# Mutating a minibinder against a BamD-like protein

The target was an outer membrane lipoprotein BamD-like domain-containing protein.

Target sequence: MFQNHIMISALVAFAVITDSVTSQNRIEAAESELVAAKQGYLDAIKNKSDLEAAAFKYAEVVMTSPVLAPMEKYPLALALYRQTLAINPDHKQAKDQSQLIIDIYAGLGKEPTDFDLSKIK

Starting binder sequence: NEEEEEVTEEEKEAVEKYKKLFEKNKAKLKVPIERIKNPRIRKVLEELLRAFEEKKGPEEIVKLFRKYVNGDGGIVFDIIEMLLEL

All structures and binding effects described here were predicted by computation, and none was measured experimentally.

## I36V/M82L/L86Q

The I36V/M82L/L86Q mutant was a far poorer predicted binder than the starting design, which remained the reference (the best design so far). Binder M82, in helix 4, had rested against target P70, M71, Y74, Y105 and L108, while binder loop residues I36 and L86 met target G107 and I6, respectively. The mutant could not be placed reliably. Branched leucine may have fitted the methionine site badly, but no mutation could be singled out.

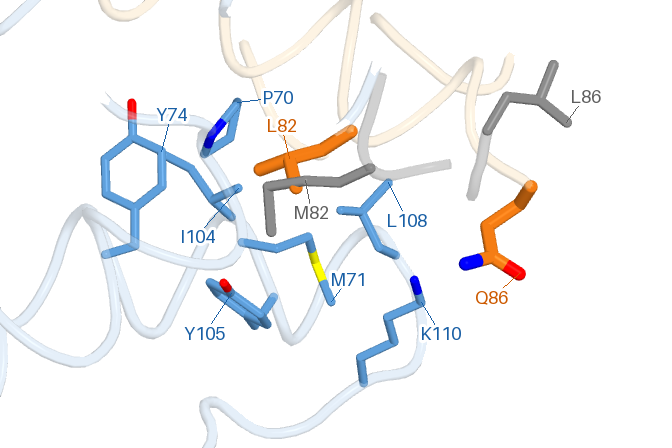
M82L and L86Q near target P70, M71, Y74, Y105, L108 and K110, with old side chains gray, new ones orange and target residues blue. These views use one predicted model apiece and draw its polar contacts as dashes; the text counts only contacts that most of the models share.

## D78P

D78P gave a much poorer predicted binder and was dropped. The aspartate, in binder helix 4, had formed a salt bridge with target K73 and a hydrogen bond to target Y74. With proline, no dependable binding arrangement emerged. Proline cannot make those bonds and also disrupts helices, so either effect could have been responsible.

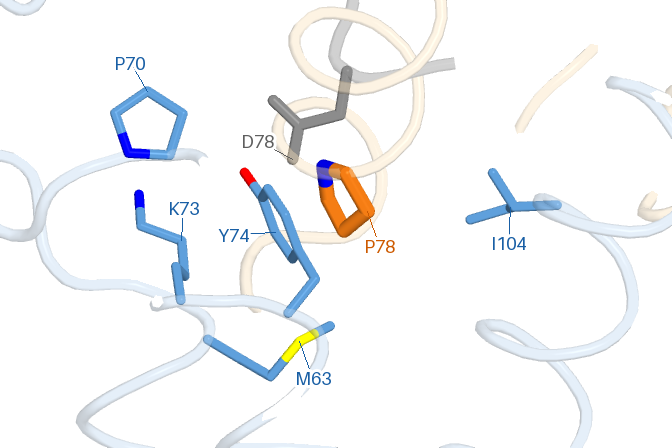
D78P beside target P70, K73 and Y74.

## N38L/M82H/L83Y

N38L/M82H/L83Y was also a far poorer predicted binder, leaving the reference unchanged. Binder loop residue N38 had touched target L100, and binder M82 and L83 had both contacted target L108. The mutant's placement was uncertain. More polar, rigid rings in helix 4 plausibly suited this hydrophobic surface poorly, although their effects could not be separated from N38L.

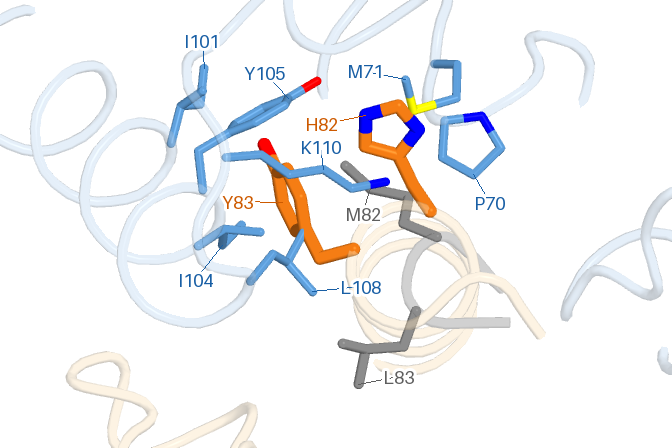
M82H and L83Y, overlaid on the earlier pose, near target P70, M71, Y105 and L108.

## P32I/V69L

P32I/V69L produced a better predicted binder and became the reference. In binder helix 1, proline had only grazed target G107, whereas isoleucine lay against both G107 and L108. In helix 3, valine had contacted target F14; the longer leucine also reached target L11 and A15, and its backbone hydrogen-bonded to target R26.

The binder shifted as well: its E11 gained a hydrogen bond to target T18, its V31 met target G107, and its I36 moved from target G107 to L100. Fuller hydrophobic coverage probably helped, through either mutation or both.

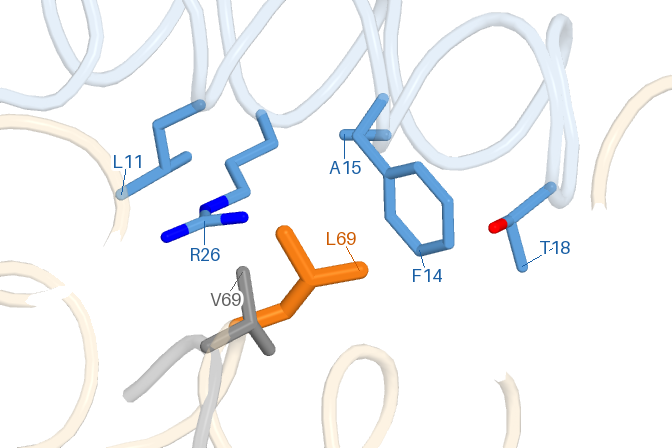
V69L among target L11, F14, A15, T18 and R26.

## A14V/R35K/L86Q

A14V/R35K/L86Q was a better predicted binder, and all three mutations were carried forward. In binder helix 1, position 14 stayed against target F14 with a larger side chain, and position 35 moved from target A106 to G107. The binder's terminal Q86 kept leucine's contact with target K110, reached target L108 and hydrogen-bonded to its backbone.

Binder K37 also gained a salt bridge and a backbone hydrogen bond with target D103. These polar links may have contributed, but no single mutation could be credited.

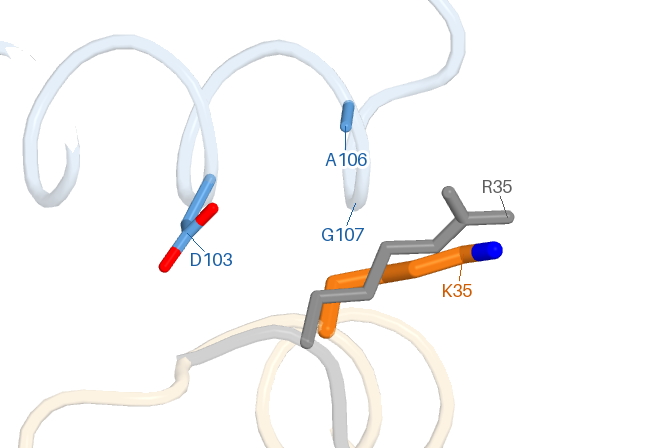
R35K near target D103, A106 and G107.

## K37R

K37R left predicted binding about the same and was not adopted. In this binder loop, arginine preserved the salt bridge and backbone hydrogen bond with target D103 and additionally touched target Q99. Either positive side chain seemed sufficient opposite the aspartate.

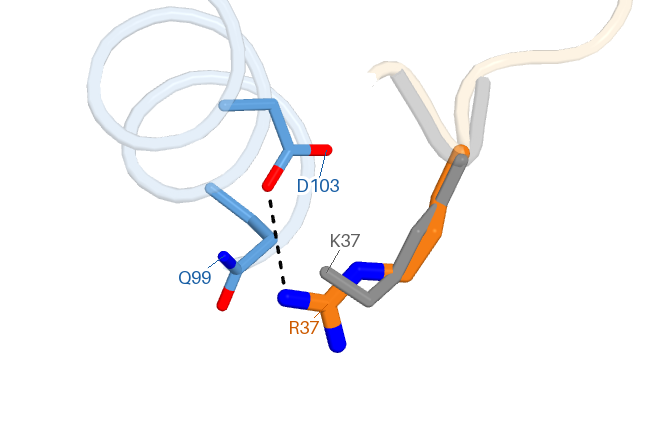
K37R with target Q99 and D103.

## M82I

With M82I, the design became a far poorer predicted binder, so methionine stayed. Isoleucine retained target P70, Y74 and L108 and picked up M71, but no longer reached I104 or Y105. Binder I75 also lost target L100 and I104, and binder Q86 lost its hydrogen bond to target L108.

The site appeared to need methionine's long, flexible, unbranched chain. That reading also fitted the earlier leucine and histidine mutants, though both carried other mutations.

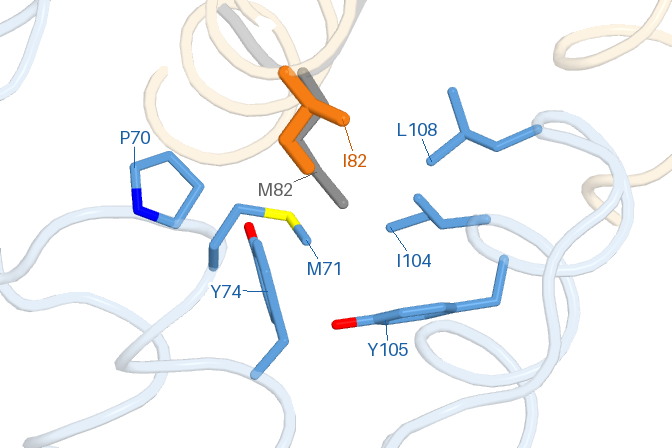
M82I among target P70, M71, Y74, I104, Y105 and L108.

## E2L

E2L made a better predicted binder and became the new reference. Glutamate in the binder's N-terminal loop had no lasting target contact, whereas leucine settled against target T18. Binder V15, R66 and E81 gained contacts with target F14, T18 and A69, respectively, although binder I75, I79 and Q86 lost some packing. A nonpolar side chain may have covered the threonine's methyl group more readily than a charged one.

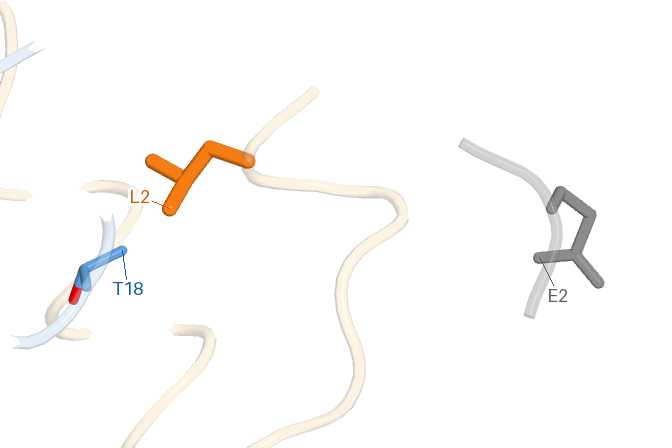
E2L beside target T18, with the old binder overlaid on the new pose.

## K37R/V62A

The K37R/V62A mutant was a poorer predicted binder and was discarded. Arginine again kept the bonds to target D103 and reached target Q99. Binder position 62, in helix 3, only brushed target F14 with either side chain. Since K37R had been neutral in the previous reference, V62A was the likelier cause.

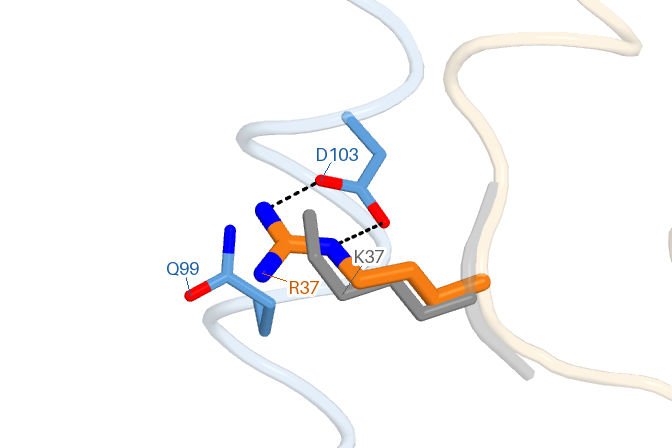
K37R next to target Q99 and D103.

## V62A

V62A alone likewise yielded a poorer predicted binder, and valine was retained. Its marginal contact with target F14 was unchanged and did not explain the result. Elsewhere, binder V15, K28 and R66 lost target F14, L108 and T18, respectively, despite small gains in helix 4. Valine may have supported the helix packing that positioned those residues.

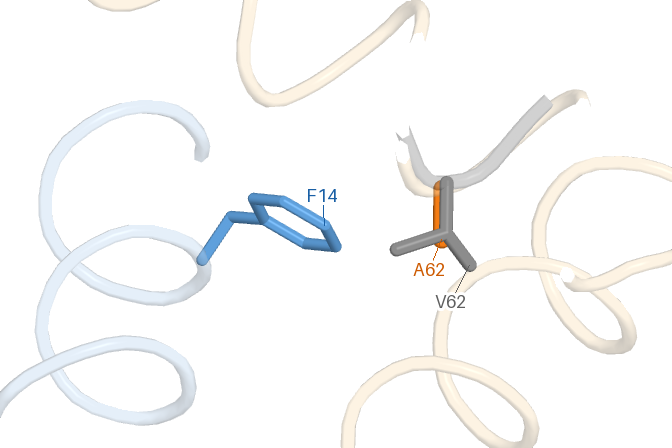
V62A near target F14.

## V31S/I75P

V31S/I75P was a poorer predicted binder than the reference and was not kept. Serine in binder helix 1 replaced valine's packing against target G107 with a hydrogen bond to that residue's backbone. In helix 4, isoleucine had leaned on target I104, while proline only skimmed target Y74 and I104. Lost hydrophobic surface or a strained helix could have outweighed the new bond.

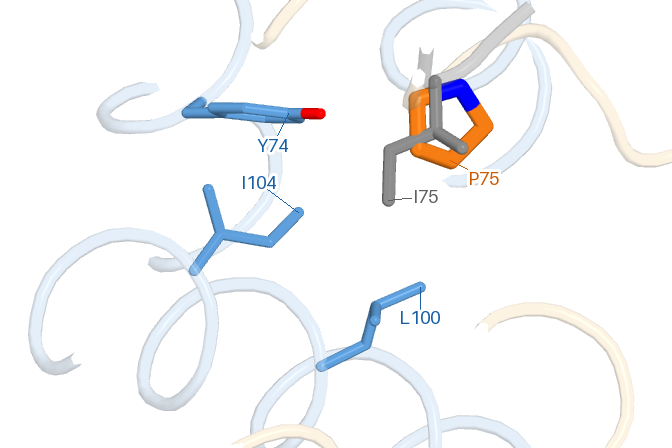
I75P near target Y74, L100 and I104.

## E11Q

E11Q resulted in a poorer predicted binder, so the reference stood. Glutamate in binder helix 1 had contacted target F14 and hydrogen-bonded to target T18. Glutamine instead bonded to the backbone of target V16 and I17. The binder shifted, and its V14 and V15 both left target F14. Unlike a carboxylate, an amide can donate hydrogen bonds, which may have favored an arrangement that covered the aromatic ring less well.

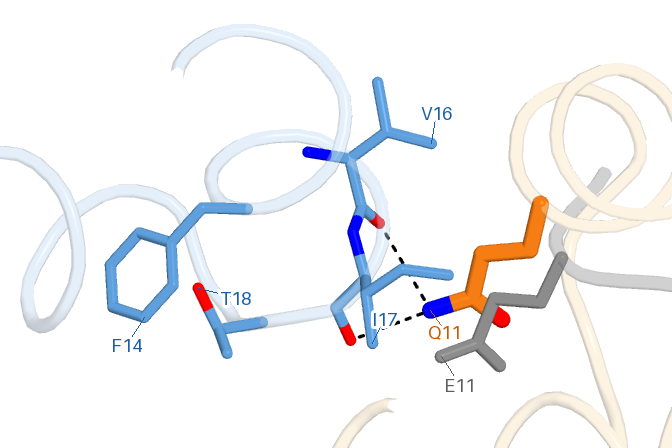
E11Q with target F14, V16, I17 and T18.

## N38Q

N38Q was a poorer predicted binder and was set aside. Asparagine in this binder loop had scarcely reached target Q97 and L100. The longer glutamine lay against L100 and hydrogen-bonded to Q97 and the backbone of target D96, while binder I36 lost target D103. These mostly added contacts did not readily explain the decline.

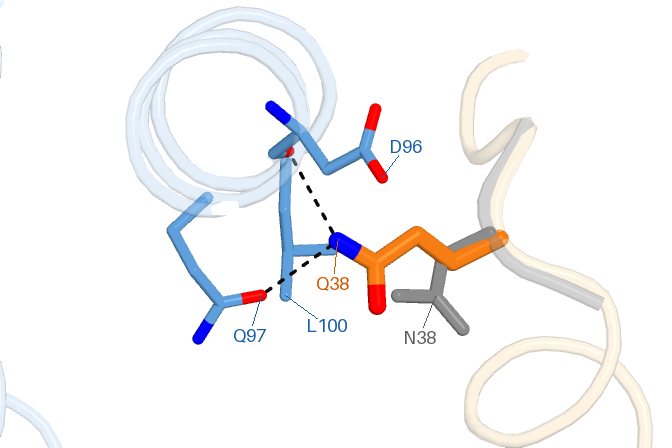
N38Q beside target D96, Q97 and L100.

## E10F

E10F gave a poorer predicted binder and was not carried forward. Both side chains, in binder helix 1, contacted target I17, so the ring found no new partner. Binder V15, K28 and F77 lost target F14, L108 and A10, respectively, while binder I79, M82 and Q86 gained packing. This mixed exchange offered no clear cause.

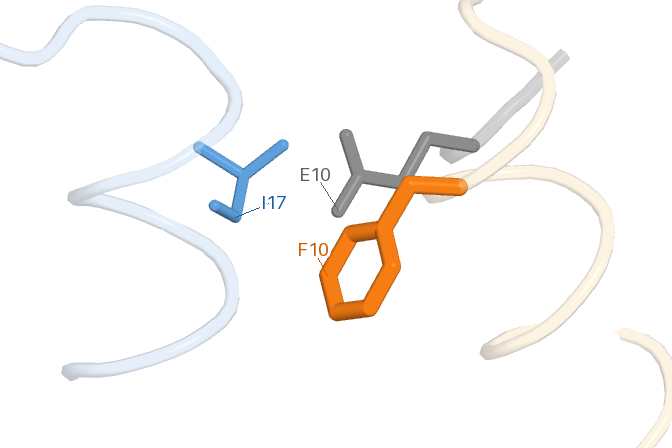
E10F next to target I17.

## Y18F

The Y18F mutant was a poorer predicted binder, and tyrosine stayed. In binder helix 1, it had lightly touched target A10 and F14, whereas phenylalanine made no persistent contact. Binder V15, K28 and R66 also lost target contacts. The hydroxyl may have helped position this edge of the interface, although it had no steady hydrogen bond to the target in the reference.

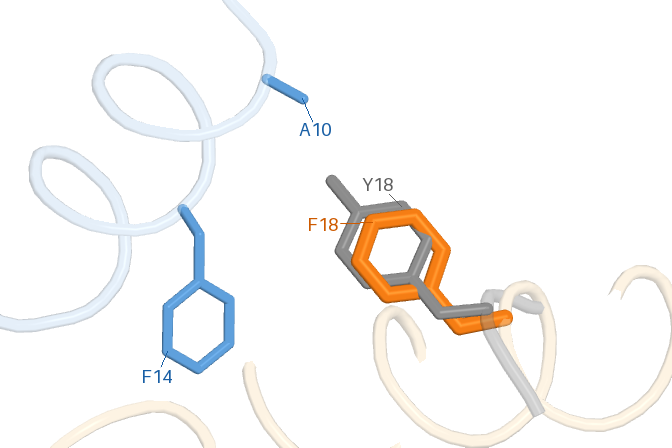
Y18F near target A10 and F14.

## L69S

L69S made a poorer predicted binder and was rejected. Leucine in binder helix 3 had covered target L11, F14 and A15, but serine only grazed L11 and F14. The backbone hydrogen bond to target R26 disappeared, as did the bond from binder E11 to target T18. Together with the earlier valine, this suggested that the patch favored a larger hydrophobic side chain.

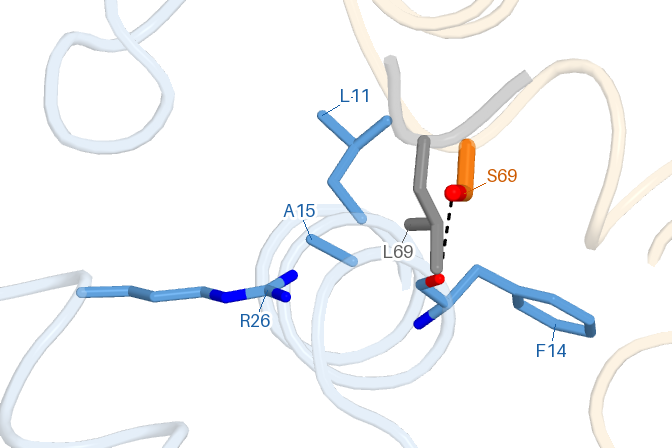
L69S among target L11, F14, A15 and R26.

## E5Y/V31S

E5Y/V31S was a much poorer predicted binder and did not replace the reference. Binder loop position 5 had no stable target contact before or after. At binder position 31, serine lost valine's contact with target G107, this time without a replacement hydrogen bond. Binder K28 and I36 also lost target L108 and D103, respectively. Both mutants containing V31S fared badly, but it was never tested alone, and the contacts did not fully explain so large a drop.

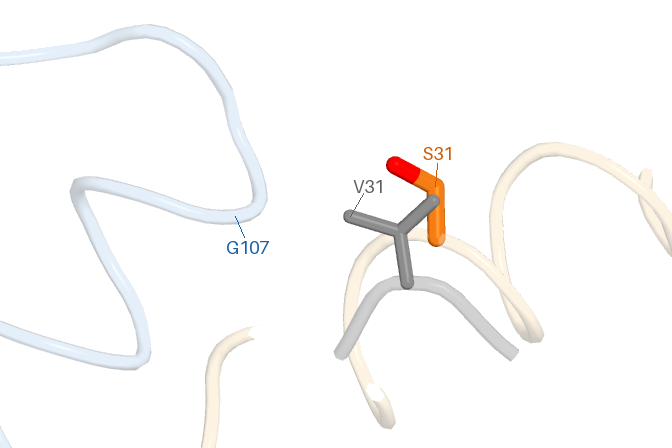
V31S beside target G107.

## The resulting design

The best design was the E2L mutant, carrying E2L/A14V/P32I/R35K/V69L/L86Q in all. It was a far better predicted binder than the start, with a confidently modelled interface.

Final binder sequence: NLEEEEVTEEEKEVVEKYKKLFEKNKAKLKVIIEKIKNPRIRKVLEELLRAFEEKKGPEEIVKLFRKYLNGDGGIVFDIIEMLLEQ

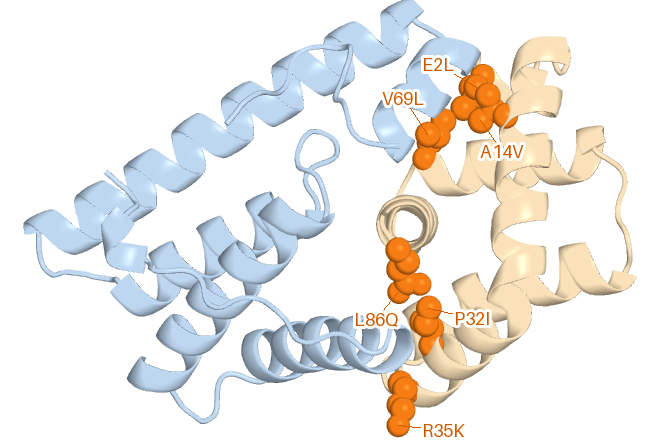
The whole final complex, with the target pale blue, the binder pale orange and side chains that differ from the start as orange spheres.

## What the predictions favored

The predictions favored hydrophobic coverage of two target regions. Around target L11, F14 and A15, this meant leucine at binder position 69, accompanied by V14, V15, F65 and F77. Beside them, binder L2 and a hydrogen-bonding glutamate at position 11 engaged target T18.

On the surface formed by target P70, Y74, I104, Y105 and L108, they favored flexible methionine at binder position 82, with aliphatic binder residues at 31, 32 and 75 covering target G107, L108 and I104. Complementary charges bordered this region: binder D78 paired with target K73, and either lysine or arginine at binder position 37 paired with target D103.

The predictions disfavored branching at binder position 82, proline in helix 4, smaller side chains at 62 or 69, phenylalanine at 10 and, less certainly, serine at 31. Even the conservative E11Q, Y18F and N38Q lowered predicted binding, so neither chemical similarity nor extra hydrogen bonds made a mutation safe.